# Refining an antibody against a DUF2087 protein

The target is a DUF2087 domain-containing protein from Bacillales, or possibly one domain of it. The binder is an antibody Fv with chains VH and VL, each numbered sequentially.

Target: MTFIISDKEREQTLKNLFRKGPDGPLDVFPSKEKRKFIVAEHLANRFEIGKAYSEREVNEILKRAYPDYATIRRFFIDYGLMERSYDGRTYMKTERK

Starting design: VH: QVQLQESGPGLVKPSETLSLTCTVSGFSITKSDLHWVRQAPGKGLEWLGVINGGGRTEYNTPFTSRLTISVDTSKNQFSLKLSSVTAADTAVYYCARGGLAAFDHWGQGTLVTVSS VL: EIVLTQSPDFQSVTPKEKVTITCRASQSVGFQLHWYQQKPDQSPKLLIKHANILQSGIPSRFSGSGSGTDFTLTINSLEAEDAATYYCQQSYSIPQTFGQGTKLEIK

Here is the predicted structure of the unmutated complex.
Amino acid sequence: MTFIISDKEREQTLKNLFRKGPDGPLDVFPSKEKRKFIVAEHLANRFEIGKAYSEREVNEILKRAYPDYATIRRFFIDYGLMERSYDGRTYMKTERK
Amino acid sequence: QVQLQESGPGLVKPSETLSLTCTVSGFSITKSDLHWVRQAPGKGLEWLGVINGGGRTEYNTPFTSRLTISVDTSKNQFSLKLSSVTAADTAVYYCARGGLAAFDHWGQGTLVTVSS
Amino acid sequence: EIVLTQSPDFQSVTPKEKVTITCRASQSVGFQLHWYQQKPDQSPKLLIKHANILQSGIPSRFSGSGSGTDFTLTINSLEAEDAATYYCQQSYSIPQTFGQGTKLEIK
């Protein structure tokens, strides 16, 4: 998945959607695909590189941001922001350059 | 250093059971997904199945009735048994570690010939 | 089952040329598509994981692109040592599957 996103566009999207700060909850889930990617990319930063997570551990982190954490978890896989084991029991942040 | 090495008989008679062992080192067998992949001479790669760290297995559809993958954590080994073999089962058999997607480490492979 | 179809099956190539190999999945696999190199009498070697992540120790002339159903492996300036068979593999769903392979030979 490839989007062309300026720093200004990313910053403004996050400011609008995380009104209690970048580390706070997502206020409204966006409908546009580009904005979904910006949100998913931002939320992936709450995960440590090199650390393996269970599905439950991923859910615990994501539910602090938004009630429908399963949708965000799917976006992580669909956008290549996380990888998971074949049985879905282990997740890890993807290291892209 | 992660290593995997296949071992077992190179010749198996038709209708008998092909039995192979993969000895591993340099990683936790109980925290890894361990796969068997085979390659008939001059042909492509064929995924046979996987066993996860908890002992749960998944097999490729054509092999569900003949294939058993098991693990012995005390010996750092996992095994393949393929029953009722025919000449079509002649192949190089690889064990591989499936990180979180790709097969990042492979054994050297062992040729098993099914012949009377 | 997700079928992976590679193209071409075989290619005879002059050194220094750019080589492109494609892999088409019968349904979307997201970024869960990986590329391997296999030289005669050797185990496969992982080149690229997750469509475009070059593995440590692999020369920078190798690159990957694509997502969903259409993927490409590129060798920008073929070296003689790159003569090998190349496979794509998907890890999106069980059973995991490989493409049929693309054999590269040096003219």

The site centres on target residues Ile77 to Arg96, which run from a helix through strands and loops. All structures and outcomes here are computed predictions, not measurements. Each design is built on the best so far, called the current lead, and compared with it.

## VH Leu100→Asn + VL Ile53→Leu

Problem: What do these replacements do to predicted affinity?

Solution: They reduce it. VH Leu100 rests against target Glu83, Arg84, Ser85, Thr90 and Met92, and VL Ile53 against target Arg96. The new design has no reliable pose. Polar asparagine may be a poor substitute for leucine's hydrocarbon surface, though neither replacement is tested alone.

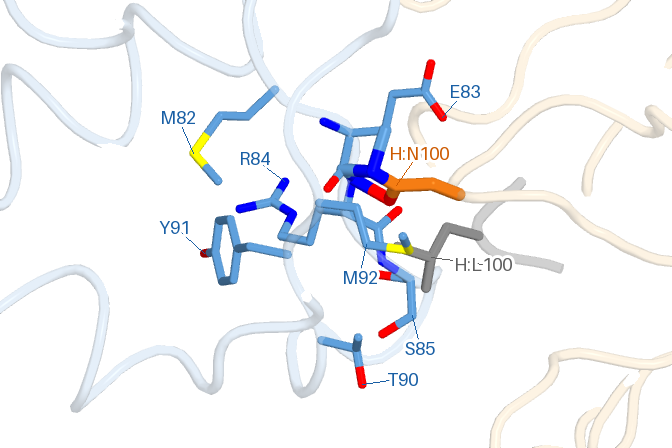
VH Leu100→Asn, with the old side chain gray, the new one orange and target residues, including Glu83, Arg84 and Met92, blue. Here and below, any dashes link polar atoms that lie close in one sampled model; the discussion ignores those that don't recur across predictions.

## VL His50→Asp + VL Ile53→Gly

Problem: True or false: this pair strengthens predicted binding.

Solution: False; predicted binding weakens. VL His50 hydrogen-bonds to target Glu83 and makes a backbone hydrogen bond with target Arg96. The variant cannot be placed with confidence. Aspartate could repel Glu83, while glycine removes the side chain that lies against Arg96.

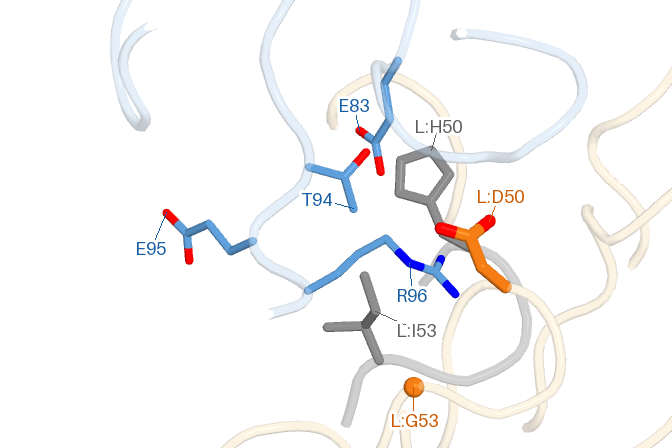
VL His50→Asp + VL Ile53→Gly, with target Glu83, Thr94, Glu95 and Arg96.

## VL Lys49→Met

Problem: Is the modelled effect on affinity positive, negative or null?

Solution: Negative. This framework lysine only grazes target Glu83, and the methionine design has no dependable pose. Methionine is similar in length but neutral, so the loss may reflect a missing attraction to the glutamate.

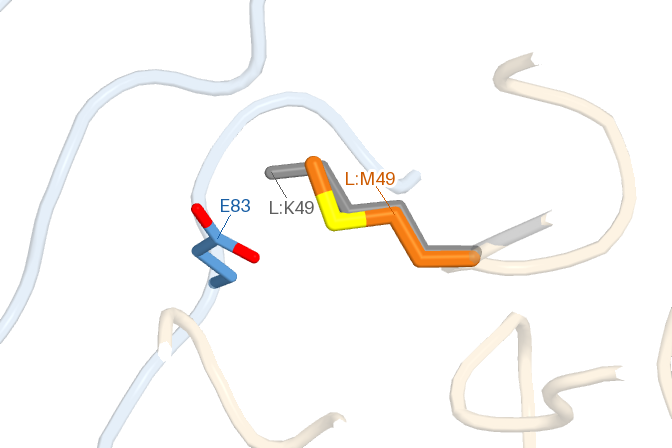
VL Lys49→Met, laid onto the earlier design's pose, with target Glu83.

## VL Phe31→Met

Problem: Is this design expected to be less sticky toward the target?

Solution: No, it is predicted to be stickier, and it becomes the current lead. Both side chains sit against target Tyr79 and Gly80. Flexible methionine may fit the end of the helix better than a rigid ring, but the unchanged contacts do not settle the reason.

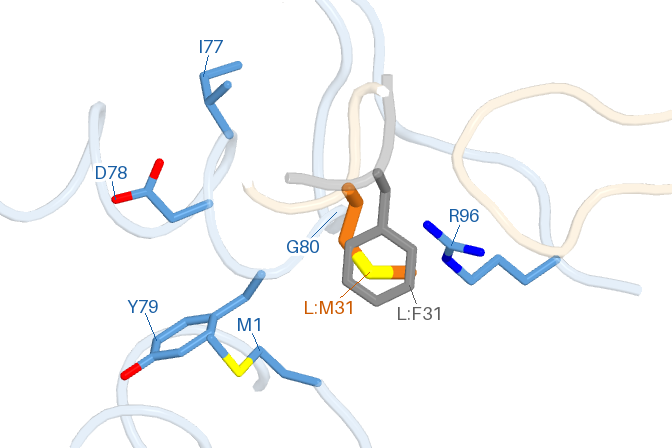
VL Phe31→Met, with target residues including Met1, Tyr79 and Gly80.

## VH Leu100→Arg + VH Ala101→Ser

Problem: Suppose both are swapped in. Would that be a predicted upgrade for binding?

Solution: No, a large downgrade. In the current lead, VH Leu100 covers the target's strands and VH Ala101 brushes target Arg84. No trustworthy pose emerges for the variant. A long, charged arginine may suit that patch poorly, especially beside Arg84, although the serine could contribute.

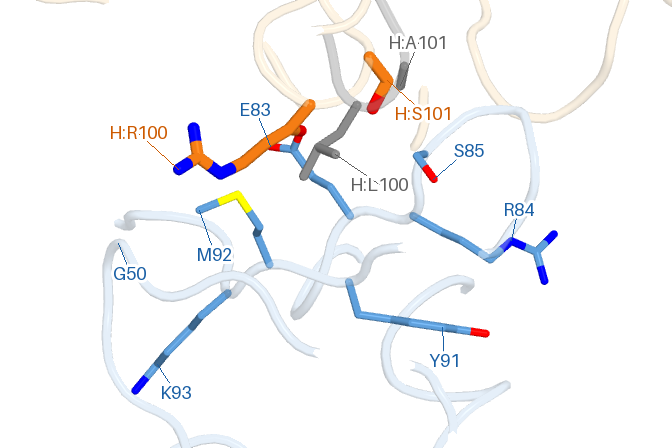
VH Leu100→Arg + VH Ala101→Ser, with target residues including Glu83, Arg84 and Met92.

## VH Asp33→Phe + VH Leu100→Phe

Problem: What do two phenylalanines do to computed affinity?

Solution: They reduce it sharply. VH Asp33 lies against target Tyr86, close to the like charge of target Asp87. Removing that charge might seem helpful, yet the variant's placement is uncertain. Bulky rings may crowd Tyr86, the strand patch under VH Leu100, or both.

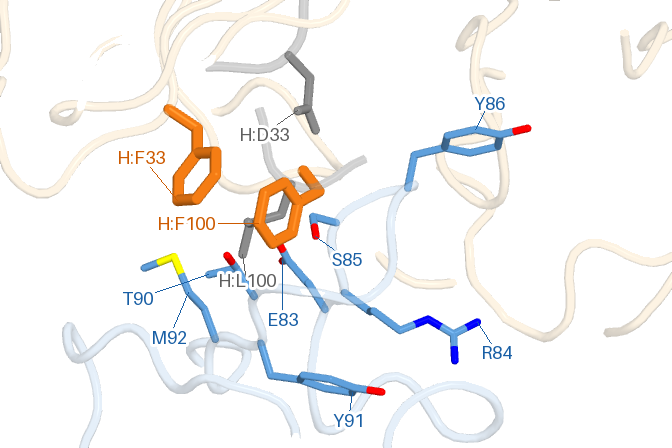
VH Asp33→Phe + VH Leu100→Phe, with target residues including Glu83, Tyr86 and Met92.

## VH Glu58→Thr + VL Ser91→Thr + VL Ser93→Lys

Problem: True or false: this trio strengthens modelled binding.

Solution: True, modelled binding improves, and all three carry forward. VH position 58 only skims target Tyr86 before and after, and neither VL position holds a steady target contact. The contacts do not explain the gain, and no single replacement can claim it.

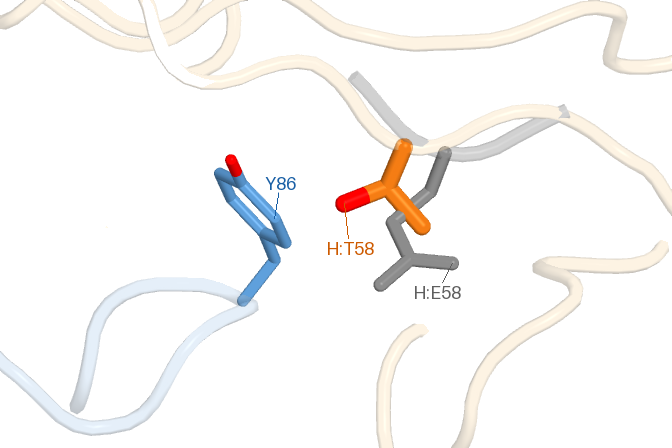
VH Glu58→Thr, with target Tyr86.

## VH Asp33→Leu + VH Val50→Asp + VL Ile53→Tyr

Problem: Is the predicted effect on affinity positive, negative or null?

Solution: Strongly negative. VH Asp33 and Val50 both meet target Tyr86, while VL Ile53 meets target Arg96. With no reliable pose for the variant, the cause can only be inferred: aspartate may bury a charge beside Tyr86, or the new tyrosine may be too bulky near Arg96.

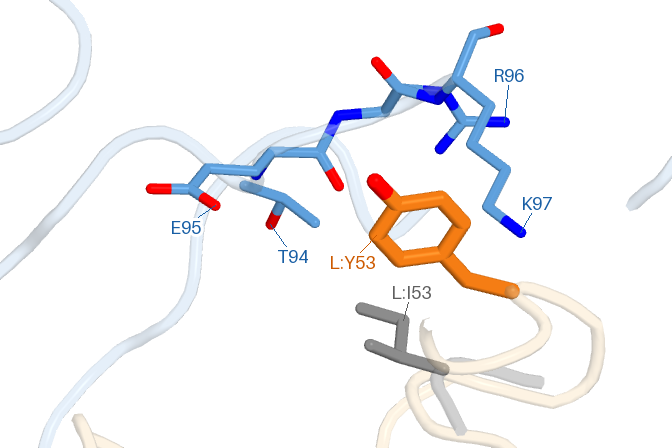
VL Ile53→Tyr, with target Thr94, Glu95, Arg96 and Lys97.

## VL Lys49→Leu + VL Ile53→Asn

Problem: Does this pair make the binder less sticky in the prediction?

Solution: Yes, much less. In the current lead, VL Lys49 forms a salt bridge with target Glu83, and VL Ile53 leans on target Arg96. The variant finds no convincing pose. Leucine, like methionine earlier, cannot pair with a charge, and asparagine offers less nonpolar surface. Either may matter.

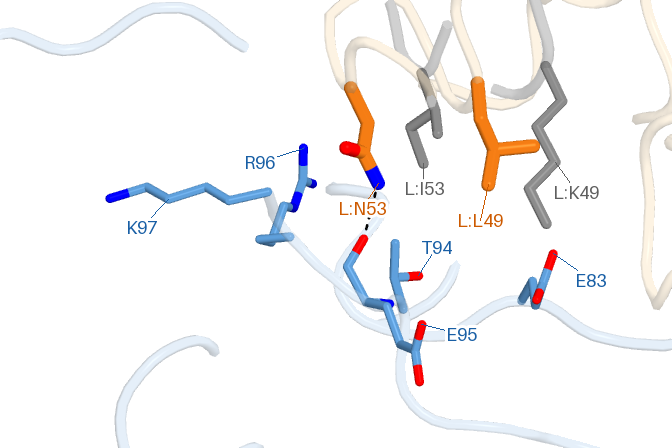
VL Lys49→Leu + VL Ile53→Asn, with target residues including Glu83 and Arg96.

## VH Phe103→Ile + VL Gly30→Tyr

Problem: Would swapping these in upgrade expected binding?

Solution: No, it is a steep downgrade. VH Phe103 has no lasting target contact, VL Gly30 hardly reaches target Asp78, and the variant's pose is unresolved. The harm may be indirect: phenylalanine could support its loop, and glycine allows backbone shapes that tyrosine resists.

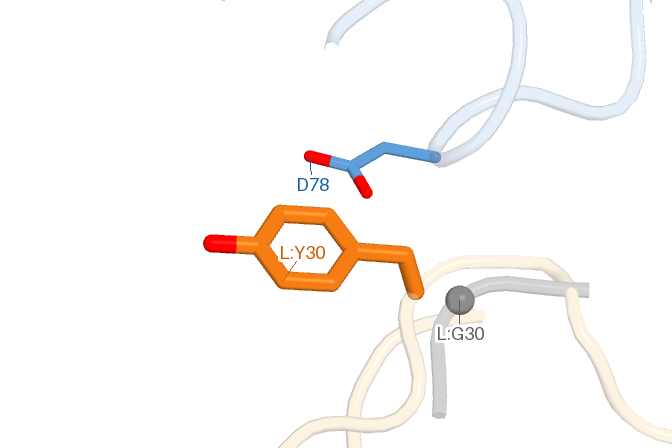
VL Gly30→Tyr, with target Asp78.

## VL Asn52→Thr

Problem: What does this replacement do to modelled affinity?

Solution: It lowers it. VL Asn52 hydrogen-bonds to target Arg96, whereas threonine keeps no steady target contact. Both are polar, but the shorter, branched threonine probably cannot put an oxygen where asparagine's amide does.

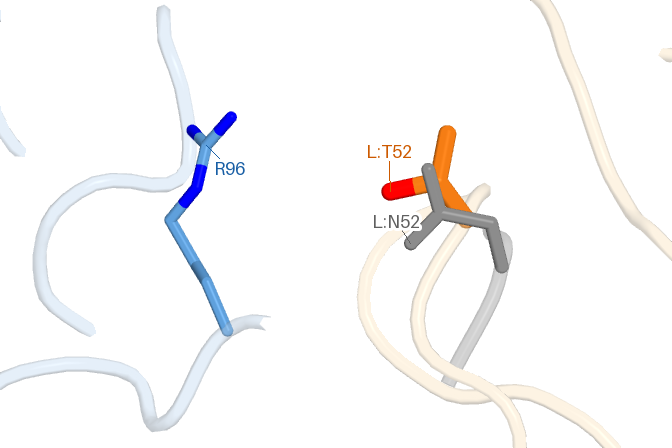
VL Asn52→Thr, with target Arg96.

## VH Thr58→Lys

Problem: True or false: lysine here strengthens predicted binding.

Solution: False; predicted binding gets far weaker. Lysine presses against target Tyr86, which threonine only brushes. VH Arg56 also gains a backbone hydrogen bond with Tyr86, and VL Gln32 bonds to the backbone of target Ile77. These added contacts do not explain the loss, a reminder that more contact need not make a better design.

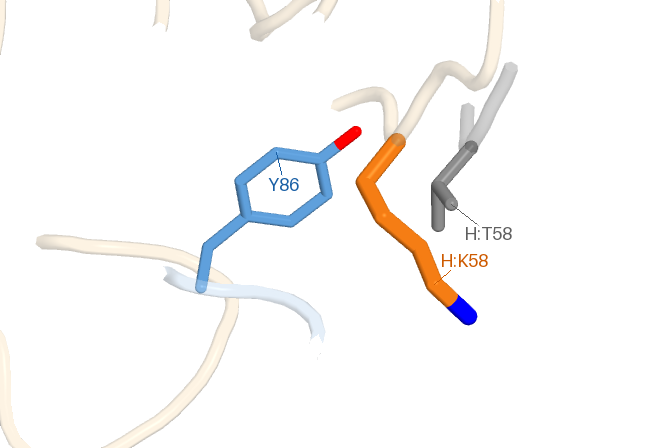
VH Thr58→Lys, with target Tyr86.

## VH Asn52→Ser

Problem: Is the computed effect on affinity positive, negative or null?

Solution: Negative, by a wide margin. VH Asn52 lies against target Tyr86 and hydrogen-bonds to target Asp87. Serine keeps that bond but rests on Asp87 instead, and the pose shifts. VH Asp33 gains contacts with target Ser85 and the Tyr86 backbone, while VL Met31 leaves target Gly80. Asparagine's fit against Tyr86 may help orient the whole binder.

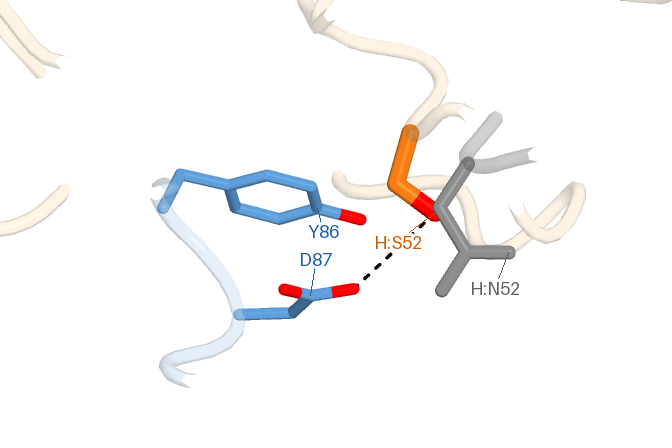
VH Asn52→Ser, with target Tyr86 and Asp87.

## VH Ala102→Thr + VL Met31→Arg + VL Thr91→Ser

Problem: With these three, is the binder predicted to be less sticky?

Solution: Yes, far less. VL Met31 touches target Gly80; arginine instead lies along target Asp78 and Tyr79, with a backbone-to-backbone hydrogen bond to Asp78. Its charge comes close to target Arg96, which loses its bond to VL Asn52. Repulsion is plausible but not isolated. The other two positions have no steady target contact before or after.

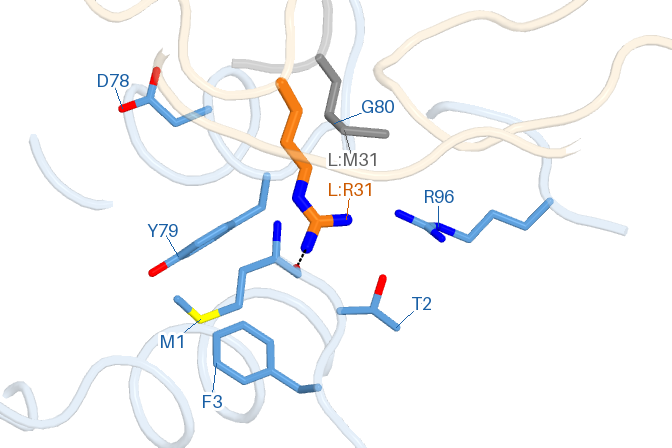
VL Met31→Arg, with target residues including Asp78, Tyr79 and Arg96.

## VH Ala102→Thr

Problem: Suppose this replacement comes alone. Is it an upgrade for modelled binding?

Solution: Yes, and this design becomes the current lead. Neither residue steadily touches the target, but VL Gln32 gains a hydrogen bond to the backbone of target Ile77, and VL Tyr92 gains one to target Asp78. Threonine may adjust how the binder's loops sit together. The previous design's loss therefore probably involves its VL replacements.

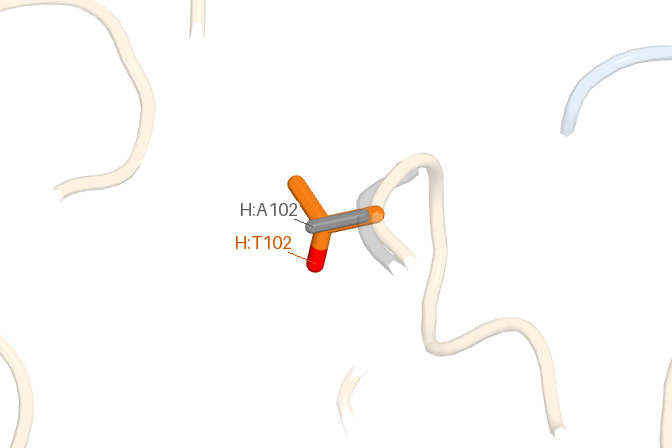
VH Ala102→Thr, with no target residue near enough to be drawn.

## VL Gln32→Asn + VL His50→Ser

Problem: What does this pair do to predicted affinity?

Solution: It raises it, and both are kept. VL Asn32 retains the hydrogen bond to target Ile77's backbone, without glutamine's packing. VL Ser50 gives up histidine's bond to target Glu83 and only grazes Glu83 and Arg96. Meanwhile, VL Lys49 settles against Glu83 and VL Tyr92 against target Asp78. Smaller side chains may let these neighbours approach, though their separate effects are unknown.

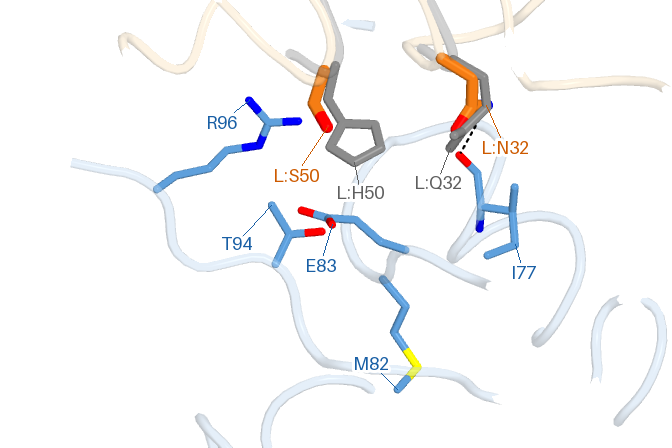
VL Gln32→Asn + VL His50→Ser, with target residues including Ile77, Glu83 and Arg96.

## What the predictions favor

This last design is the best overall, predicted to bind far better than the start, with a confidently modelled interface. It carries VH Glu58→Thr + Ala102→Thr and VL Phe31→Met + Gln32→Asn + His50→Ser + Ser91→Thr + Ser93→Lys.

Final design: VH: QVQLQESGPGLVKPSETLSLTCTVSGFSITKSDLHWVRQAPGKGLEWLGVINGGGRTTYNTPFTSRLTISVDTSKNQFSLKLSSVTAADTAVYYCARGGLATFDHWGQGTLVTVSS VL: EIVLTQSPDFQSVTPKEKVTITCRASQSVGMNLHWYQQKPDQSPKLLIKSANILQSGIPSRFSGSGSGTDFTLTINSLEAEDAATYYCQQTYKIPQTFGQGTKLEIK

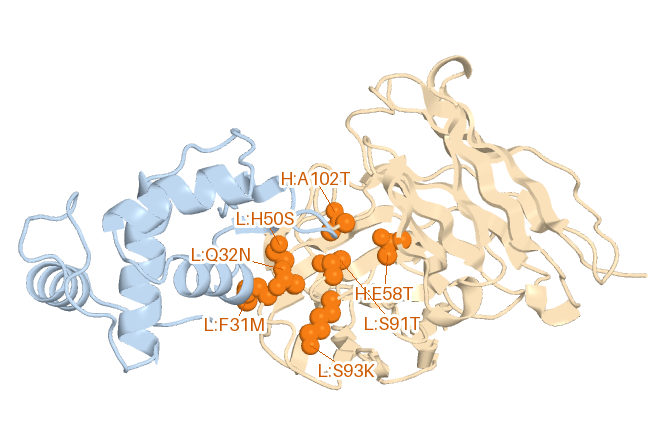
The final complex, with the target pale blue, the binder pale orange and side chains that differ from the start as orange spheres.

On VH, the predictions favor a medium-sized hydrophobic residue, Leu100, across target Glu83, Arg84, Thr90 and Met92. Every design replacing it fares worse, though always alongside another replacement. Target Tyr86 is held by the compact side chains of VH Asp33, Val50 and Asn52, together with VL Ile94. Threonine at VH 102 appears to help indirectly.

On VL, they favor flexible Met31 against target Met1, Tyr79 and Gly80, and hydrogen bonds from Asn32 and Tyr92 to the target's Ile77 backbone and Asp78, respectively. Target Glu83 suits a positive partner, VL Lys49. Target Arg96 suits an amide at VL 52, with nonpolar VL Ile53 alongside.

The clearest things to avoid, each tested alone, are methionine at VL 49, lysine at VH 58, and a short hydroxyl side chain at position 52 of either chain. Combined replacements also caution against polar or bulky residues at VH 100, aspartate at position 50 of either chain, arginine at VL 31, and disturbing VL Ile53.